# Fitting a helical minibinder to an Ancylostoma SCP domain

A protein surface that mixes nonpolar and charged side chains poses a double problem. Covering nonpolar groups releases water favorably, but covering a charge is costly unless a partner replaces the lost water. The site considered here, on an SCP domain-containing protein from the hookworm Ancylostoma, presented such a mixture to a 64-residue minibinder with two helices.

Target sequence: MHNYYRVLLRLSHRKLLASGWAKDPKSKGGYATTAKQMLELNYDWCSGGTSGATKTYDLIKGCPQDNPKATSGYSLNFLRIQNYTVSEQDALEHAIKTWWGQLETTDLGSDTMFNGDPGISSFANMAFDQAEKVACAVKTCTVQGQTLIACQYSPGITNGNKIYEKGDVCSGCNKLTPSRKCSNPRGLCLNP

Starting binder sequence: DDEFFDKKTILAFMKIELKELFKEAKDMMKYMKKNGPTEKDYEKLKILIYDLYEVKQAYKKIKN

Computed backbone of the complex, before any changes:
């Protein structure tokens, strides 16, 4: 069940970013530079025991008043919508567009260095080239009048990491440990 | 195990992927028609179409 979904749940934004097709209006060419070793991202489904999906839902299931903190070793994107009538589909769509959309308003800088800037942190969590897994959850909080959305990525980016290593698409995949093959079409370093 | 299965959220995620891929493919084809395609433009369109097909196939399998 979960291996099949790992390949097909790649965030298409990561492949387009790695291939040079993520729009970045603040960049000189209008697109972010290519990534040499962007890993494929797989959805972290429940597979027996505690999965990323379970851990992510646990952060928001209680409709917390305070914004949740990331699970240790993960990065967290979180959005609180002051509307409890939004469908799960629309809420998740809005959240993903909002988070990735930070790229449209914030320059990555020449080396893609991440230093915790909240203006780019949500994009950085999604685009981190070392991230391997993603899981998301949506909670309708009727009493609080809110819809909560969380996505977590593992391993999570930390301050001082580059968001991704610049370079020719997939040129770094076979230098990773373990070595990885490039996707077809070229964009992502596949799971070994 | 089964109580943590979030089929609804994953299908929602896949629908978002399909909408974005389809919009970008359509925009790319419009751009190429106006400006004439380059080899690099063709590479982008190939990526979009391949991913669109893969996500659509995975969606069908999960929904069933």
């Amino acid at each position: 069940m979960h291996n099949y979904y790992r390949v097909l749940l790649r965030l298409s934004h990561r492949k387009l970013l790695a291939s040079g097709w993520a729009k970045d209006p603040k960049s000189k060419g209008g697109y972010a530079t290519t990534a040499k070793q962007m890993l494929e991202l797989n959805y972290d489904w429940c597979s027996g025991g505690t999965s990323g999906a379970t851990k992510t839902y646990d952060l928001i299931k209680g409709c917390p008043q305070d914004n949740p903190k990331a699970t240790s070793g993960y990065s967290l994107n979180f959005l609180r919508i002051q509307n409890y009538t939004v469908s799960e589909q629309d809420a998740l769509e809005h959240a993903i567009k909002t988070w990735w959309g930070q790229l449209e308003t914030t320059d990555l800088g020449s080396d893609t260095m991440f230093n915790g800037d909240p203006g780019i942190s949500s994009f950085a969590n999604m685009a981190f080239d070392q991230a391997e897994k993603v899981a998301c959850a949506v909670k309708t909080c009727t009493v609080q009048g809110q819809t909560l959305i969380a996505c977590q990525y593992s391993p999570g980016i930390t301050n001082g990491n580059k968001i991704y290593e610049k370079g020719d698409v997939c040129s770094g995949c076979n230098k990773l440990t373990p070595s990885r093959k490039c996707s077809n079409p070229r964009g992502l370093c596949l799971n070994p | 195990d089964d109580e943590f299965f979030d089929k609804k959220t994953i299908l929602a995620f896949m629908k978002i992927e399909l909408k974005e891929l389809f919009k970008e493919a359509k925009d790319m084809m419009k751009y190429m028609k106006k400006n004439g395609p380059t080899e690099k433009d063709y590479e982008k369109l190939k990526i979009l179409i391949y991913d669109l097909y893969e996500v659509k196939q995975a969606y069908k399998k999960i929904k069933n």

All structures and binding outcomes below were computed, and none was checked by experiment. Each mutant was made from the best design then available, called the current lead, and compared with it.

## p.Thr9Ile

Thr9 lay in helix 1 of the starting binder, which could not be placed reliably on the target, so its contacts were unknown. The mutation p.Thr9Ile was predicted to be favorable for binding, and the mutant became the current lead. Ile9 rested against target Cys136 and Val138. Exchanging a hydroxyl for hydrocarbon probably suited this nonpolar stretch of strand.

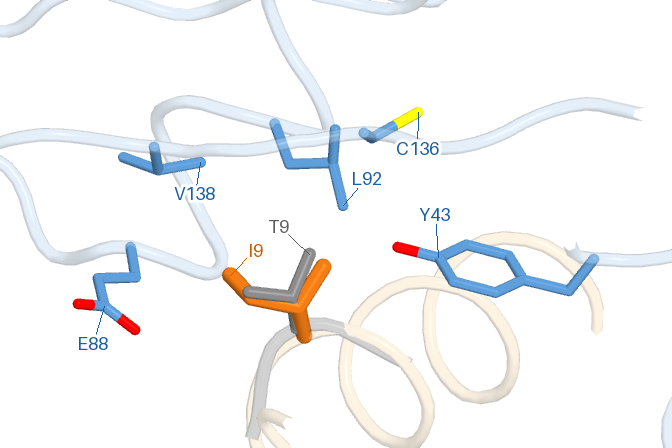
The p.Thr9Ile site, with the old side chain in gray, the new one in orange, and target residues including Cys136 and Val138 in blue. Here and below, any dashes link polar atoms that lie close in one sampled model; the text counts only contacts that most of the models share.

## p.Ala58Trp

Binder Ala58, in helix 2, touched target Tyr4 and Val7. For p.Ala58Trp, the model expected binding to hold, and alanine was retained. Tryptophan kept target Val7 but traded Tyr4 for Leu8, so the larger ring apparently shifted the contact without improving it.

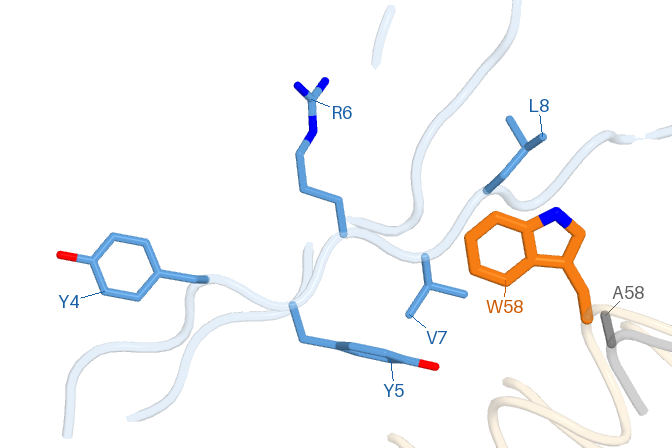
The p.Ala58Trp site with target Tyr4, Val7 and Leu8.

## p.Ile10Val and p.Lys44His

Binder Ile10, in helix 1, lay against target Tyr5 and Tyr43, while Lys44, in helix 2, met target Trp21. The variant carrying p.Ile10Val and p.Lys44His was predicted to engage the target more strongly than the current lead did, and both mutations were carried forward.

Val10 contacted target Leu8, Tyr43 and Trp45, His44 stayed on target Trp21, and binder Glu20 gained contact with target Lys97. The shorter valine may have fitted better beside the aromatic rings, but neither mutation was tested alone.

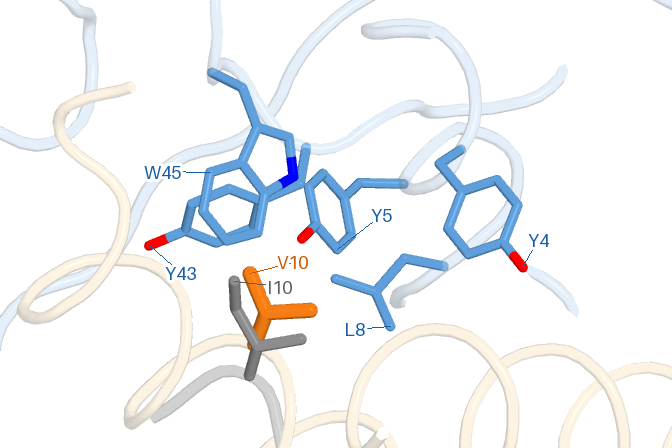
The p.Ile10Val site with target Tyr5, Leu8, Tyr43 and Trp45.

## p.Ile47Pro and p.Lys61Phe

In binder helix 2, Ile47 touched target Lys15 and Pro185, and Lys61 touched target Tyr4. Computed binding after p.Ile47Pro and p.Lys61Phe was worse than that of the current lead, so both were dropped.

Pro47 retained only target Pro185, and Phe61 remained on target Tyr4, joined by binder Ala58. Binder Glu20 lost target His13 and Lys97, and binder Leu48 lost target Leu16. Proline cannot donate a backbone hydrogen bond and may have distorted the helix, although the phenylalanine could also have contributed.

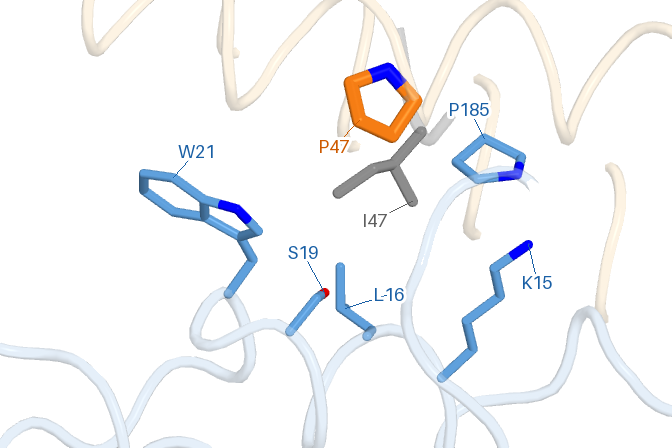
The p.Ile47Pro site with target Lys15, Leu16 and Pro185.

## p.Phe5Val and p.Phe13Arg

Along binder helix 1, Phe5 met target Tyr57, and Phe13 sat among target Leu8, Leu9 and Ile96. Introduced together, p.Phe5Val and p.Phe13Arg were a large setback for predicted binding and were discarded. No dependable bound arrangement emerged. Loss of aromatic packing and the cost of placing a charge among aliphatic side chains were both plausible causes.

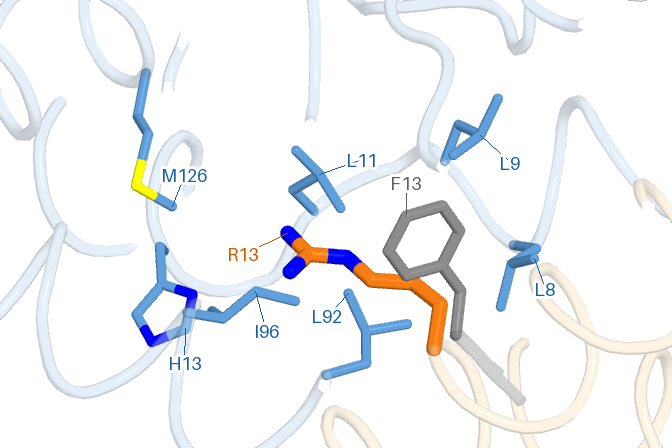
The p.Phe13Arg site with target Leu8, Leu9, Leu92 and Ile96.

## p.Glu43Lys

Binder Glu43, in helix 2, made no persistent contact with the target. Following p.Glu43Lys, the modelled complex was less stable, and glutamate was kept. Lys43 also lacked a regular partner, while binder Phe4 replaced Phe5 against target Tyr57 and reached target Thr54. Local contacts did not explain the decline, though a charge reversal can act at a distance.

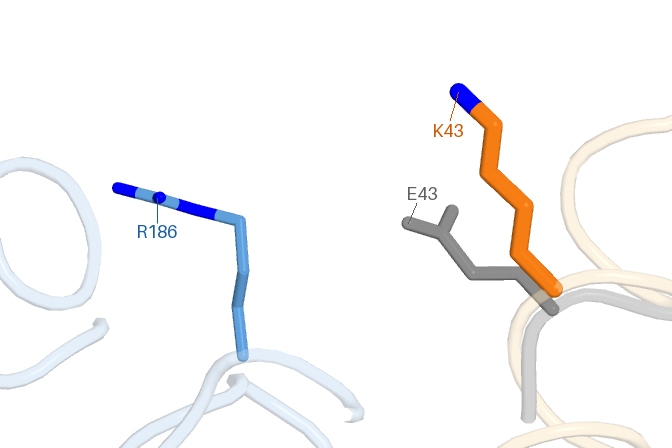
The p.Glu43Lys site with target Arg186.

## p.Lys8Tyr

Binder Lys8, in helix 1, formed a salt bridge with target Glu88. The mutation p.Lys8Tyr was computed to be unfavorable for binding and was not adopted. Tyrosine still touched Glu88 but could not pair with its charge, which probably accounted for the loss. Elsewhere, binder Glu17 gained contacts with target Arg10 and Leu11, while binder Glu20 left target Lys97.

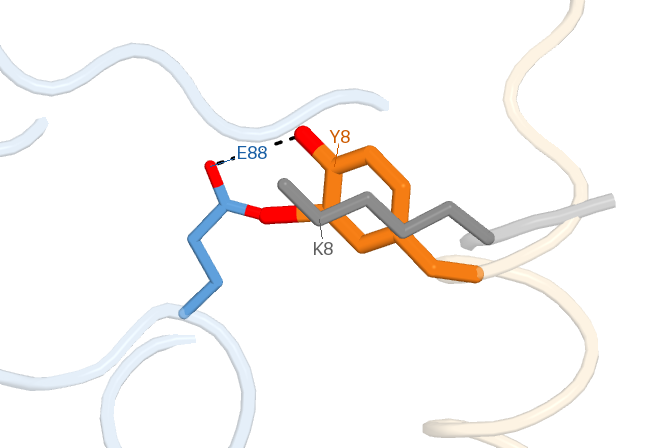
The p.Lys8Tyr site with target Glu88.

## p.Tyr50Phe

Binder Tyr50, in helix 2, leaned on Asn184 and Pro185 of the target. For p.Tyr50Phe, the model expected binding to stay about level, leaving the current lead unchanged. Phe50 kept only the proline contact, suggesting that the tyrosine hydroxyl added little.

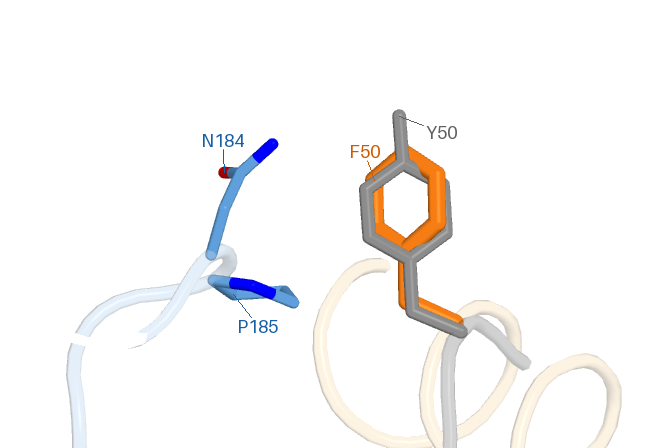
The p.Tyr50Phe site with target Asn184 and Pro185.

## p.Asp51Thr

Binder Asp51, in helix 2, lay against target Lys15 and formed a salt bridge with it. In the prediction, the p.Asp51Thr variant engaged the target more strongly than the current lead did, and so replaced it.

Thr51 only grazed target Ser12 and Lys15. However, binder Glu54 now paired with that lysine, and binder Asp6 gained contact with target Tyr43. The benefit was probably indirect, with a nearby carboxylate taking over the salt bridge as the interface adjusted.

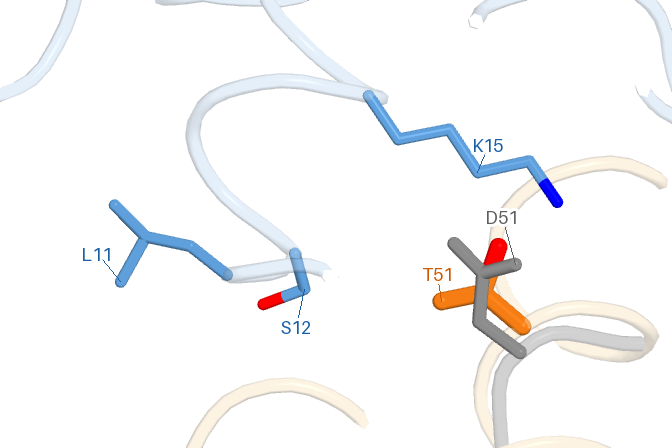
The p.Asp51Thr site with target Leu11, Ser12 and Lys15.

## p.Ile47Tyr

In the current lead, Ile47 of helix 2 touched only target Pro185. Predicted binding after p.Ile47Tyr was worse than before, and isoleucine stayed.

Tyr47 reached target Lys15, Leu16, Ser19, Trp21, Pro185 and Arg186, hydrogen bonding to the backbone of the last. The backbones of binder Lys61 and Ile62 also gained hydrogen bonds to target Tyr4. These additions left the outcome unexplained and showed that more extensive contact need not mean a better predicted interface.

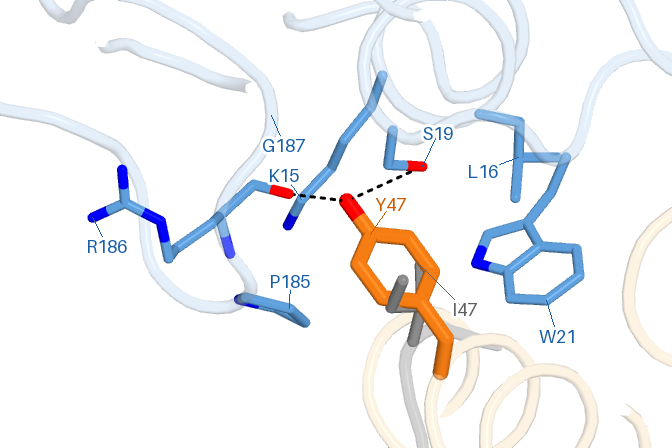
The p.Ile47Tyr site with target Lys15, Trp21, Pro185 and Arg186.

## p.Phe13Lys and p.Glu54Asp

Binder Phe13 was now surrounded by target Leu9, Leu11, Leu92, Ile96 and Cys136, while Glu54, in helix 2, formed salt bridges with target Arg10 and Lys15. Following p.Phe13Lys and p.Glu54Asp, the complex was predicted to be far less stable, and neither was kept.

The mutant could not be positioned with confidence. Lysine probably suited the nonpolar cluster poorly, and the shorter aspartate may have struggled to reach the two basic residues, but the effects could not be separated.

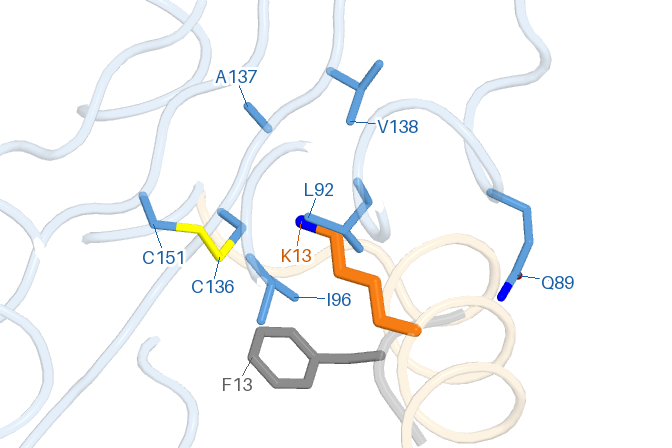
The p.Phe13Lys site, overlaid on the earlier design's pose, with target Leu92, Ile96 and Cys136.

## p.Glu3Tyr and p.Phe13Lys

Binder Glu3, near the start of helix 1, merely brushed target Tyr4, whereas Phe13 occupied the nonpolar cluster just described. The pairing of p.Glu3Tyr with p.Phe13Lys was strongly unfavorable for predicted binding and was rejected.

Again, no reliable complex was obtained. Every mutant with a positive charge at binder position 13 had behaved this way, whatever the accompanying mutation. This implicated the replacement of Phe13, although no single mutant isolated it.

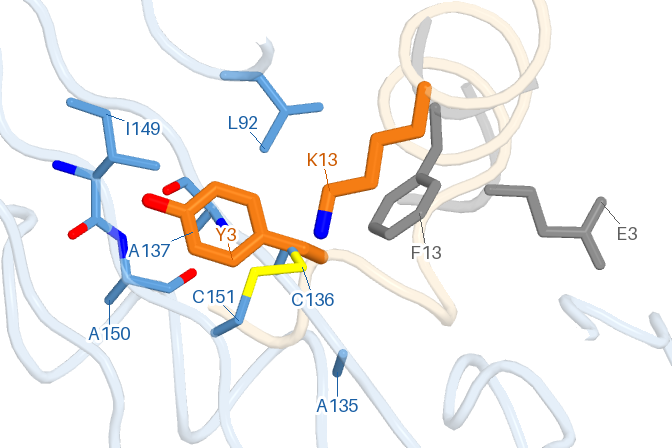
The mutant with p.Glu3Tyr and p.Phe13Lys, overlaid on the earlier design's pose, with target Leu92, Cys136 and Ile149.

## p.Ala12Met

Binder Ala12, in helix 1, made a hydrogen bond through its backbone to target Gln89. For p.Ala12Met, the model expected binding to rise, and this mutant became the current lead.

Met12 preserved that bond and added packing against target Glu88, Gln89 and Leu92. Its flexible side chain probably covered surface beyond alanine's reach, including the hydrocarbon portions of polar residues. Binder Glu3, Met14 and His44 also gained packing against target Tyr4, Leu9 and Tyr31, respectively.

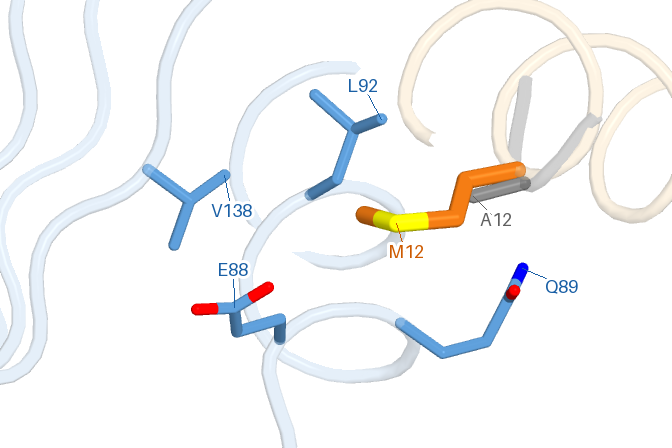
The p.Ala12Met site with target Glu88, Gln89 and Leu92.

## p.Val10Ala and p.Glu54Lys

Binder Val10 rested on target Tyr43 and Trp45, and binder Glu54 paired with target Arg10 and Lys15. The variant combining p.Val10Ala and p.Glu54Lys was modelled as engaging the target far less strongly than the current lead did, and was set aside.

Ala10 kept both aromatic neighbors, but Lys54 lost the salt bridges and only skimmed target Asn184. Binder Asp6 and Ile9 lost target Tyr43, and binder His44 lost target Tyr31. Repulsion between positive charges was a likely cause, possibly compounded by thinner packing at position 10.

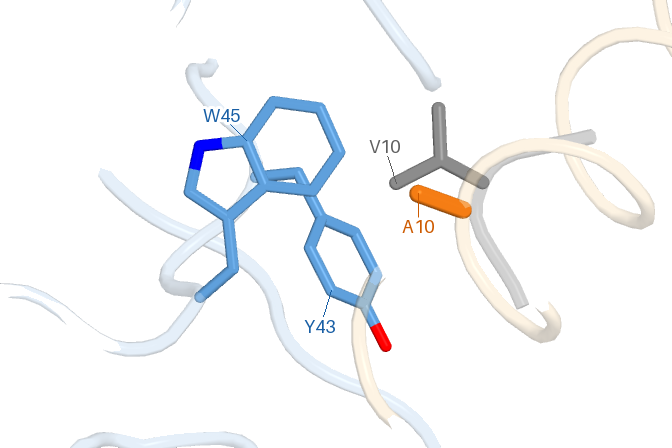
The p.Val10Ala site with target Tyr43 and Trp45.

## p.Ile62Val

Binder Ile62, near the end of helix 2, touched target Val7 and Trp45. Computed binding after p.Ile62Val was about on par with that of the current lead, which was retained. Val62 kept only target Val7, suggesting that reaching the tryptophan from this position mattered little.

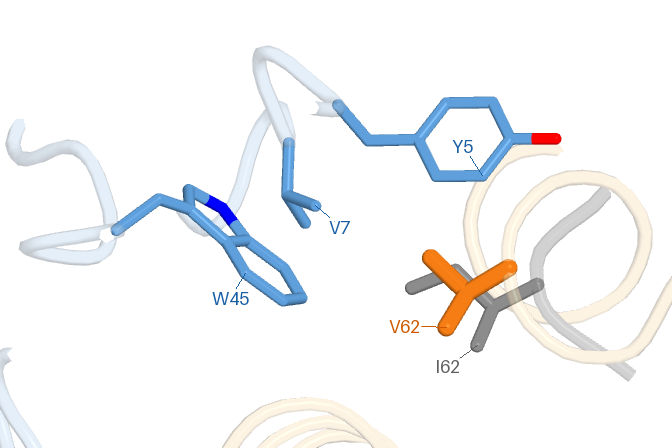
The p.Ile62Val site with target Tyr5, Val7 and Trp45.

## The design with p.Thr9Ile, p.Ile10Val, p.Ala12Met, p.Lys44His and p.Asp51Thr

The best design overall carried these five mutations. Its predicted binding was far better than that of the starting binder, and its interface was modelled with confidence.

Final binder sequence: DDEFFDKKIVLMFMKIELKELFKEAKDMMKYMKKNGPTEKDYEHLKILIYTLYEVKQAYKKIKN

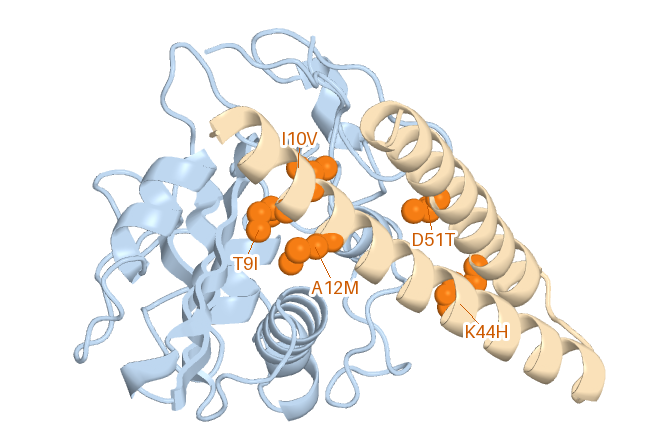
The whole final complex, with the target in pale blue, the binder in pale orange, and side chains that differ from the start as orange spheres.

The predictions favored a nonpolar face on binder helix 1: isoleucine at position 9 against target Tyr43 and Cys136, methionine at 12 reaching target Leu92, and phenylalanine at 13 among target Leu9, Leu11, Ile96 and Cys136. Binder Phe5 and Val10, along with His44 on helix 2, met aromatic target residues, although their individual contributions were not resolved.

Around this face, the predictions favored complementary charges, with lysine at binder position 8 opposite target Glu88 and glutamate at 54 opposite target Arg10 and Lys15. Neutral threonine was preferred to aspartate at 51, while binder positions 50, 58 and 62 tolerated the substitutions tried. The changes to avoid, on this computed evidence, were tyrosine at 8 or 47 and lysine at 43. Double mutants also argued against proline at 47 and, most strongly, against a positive charge at 13 or 54.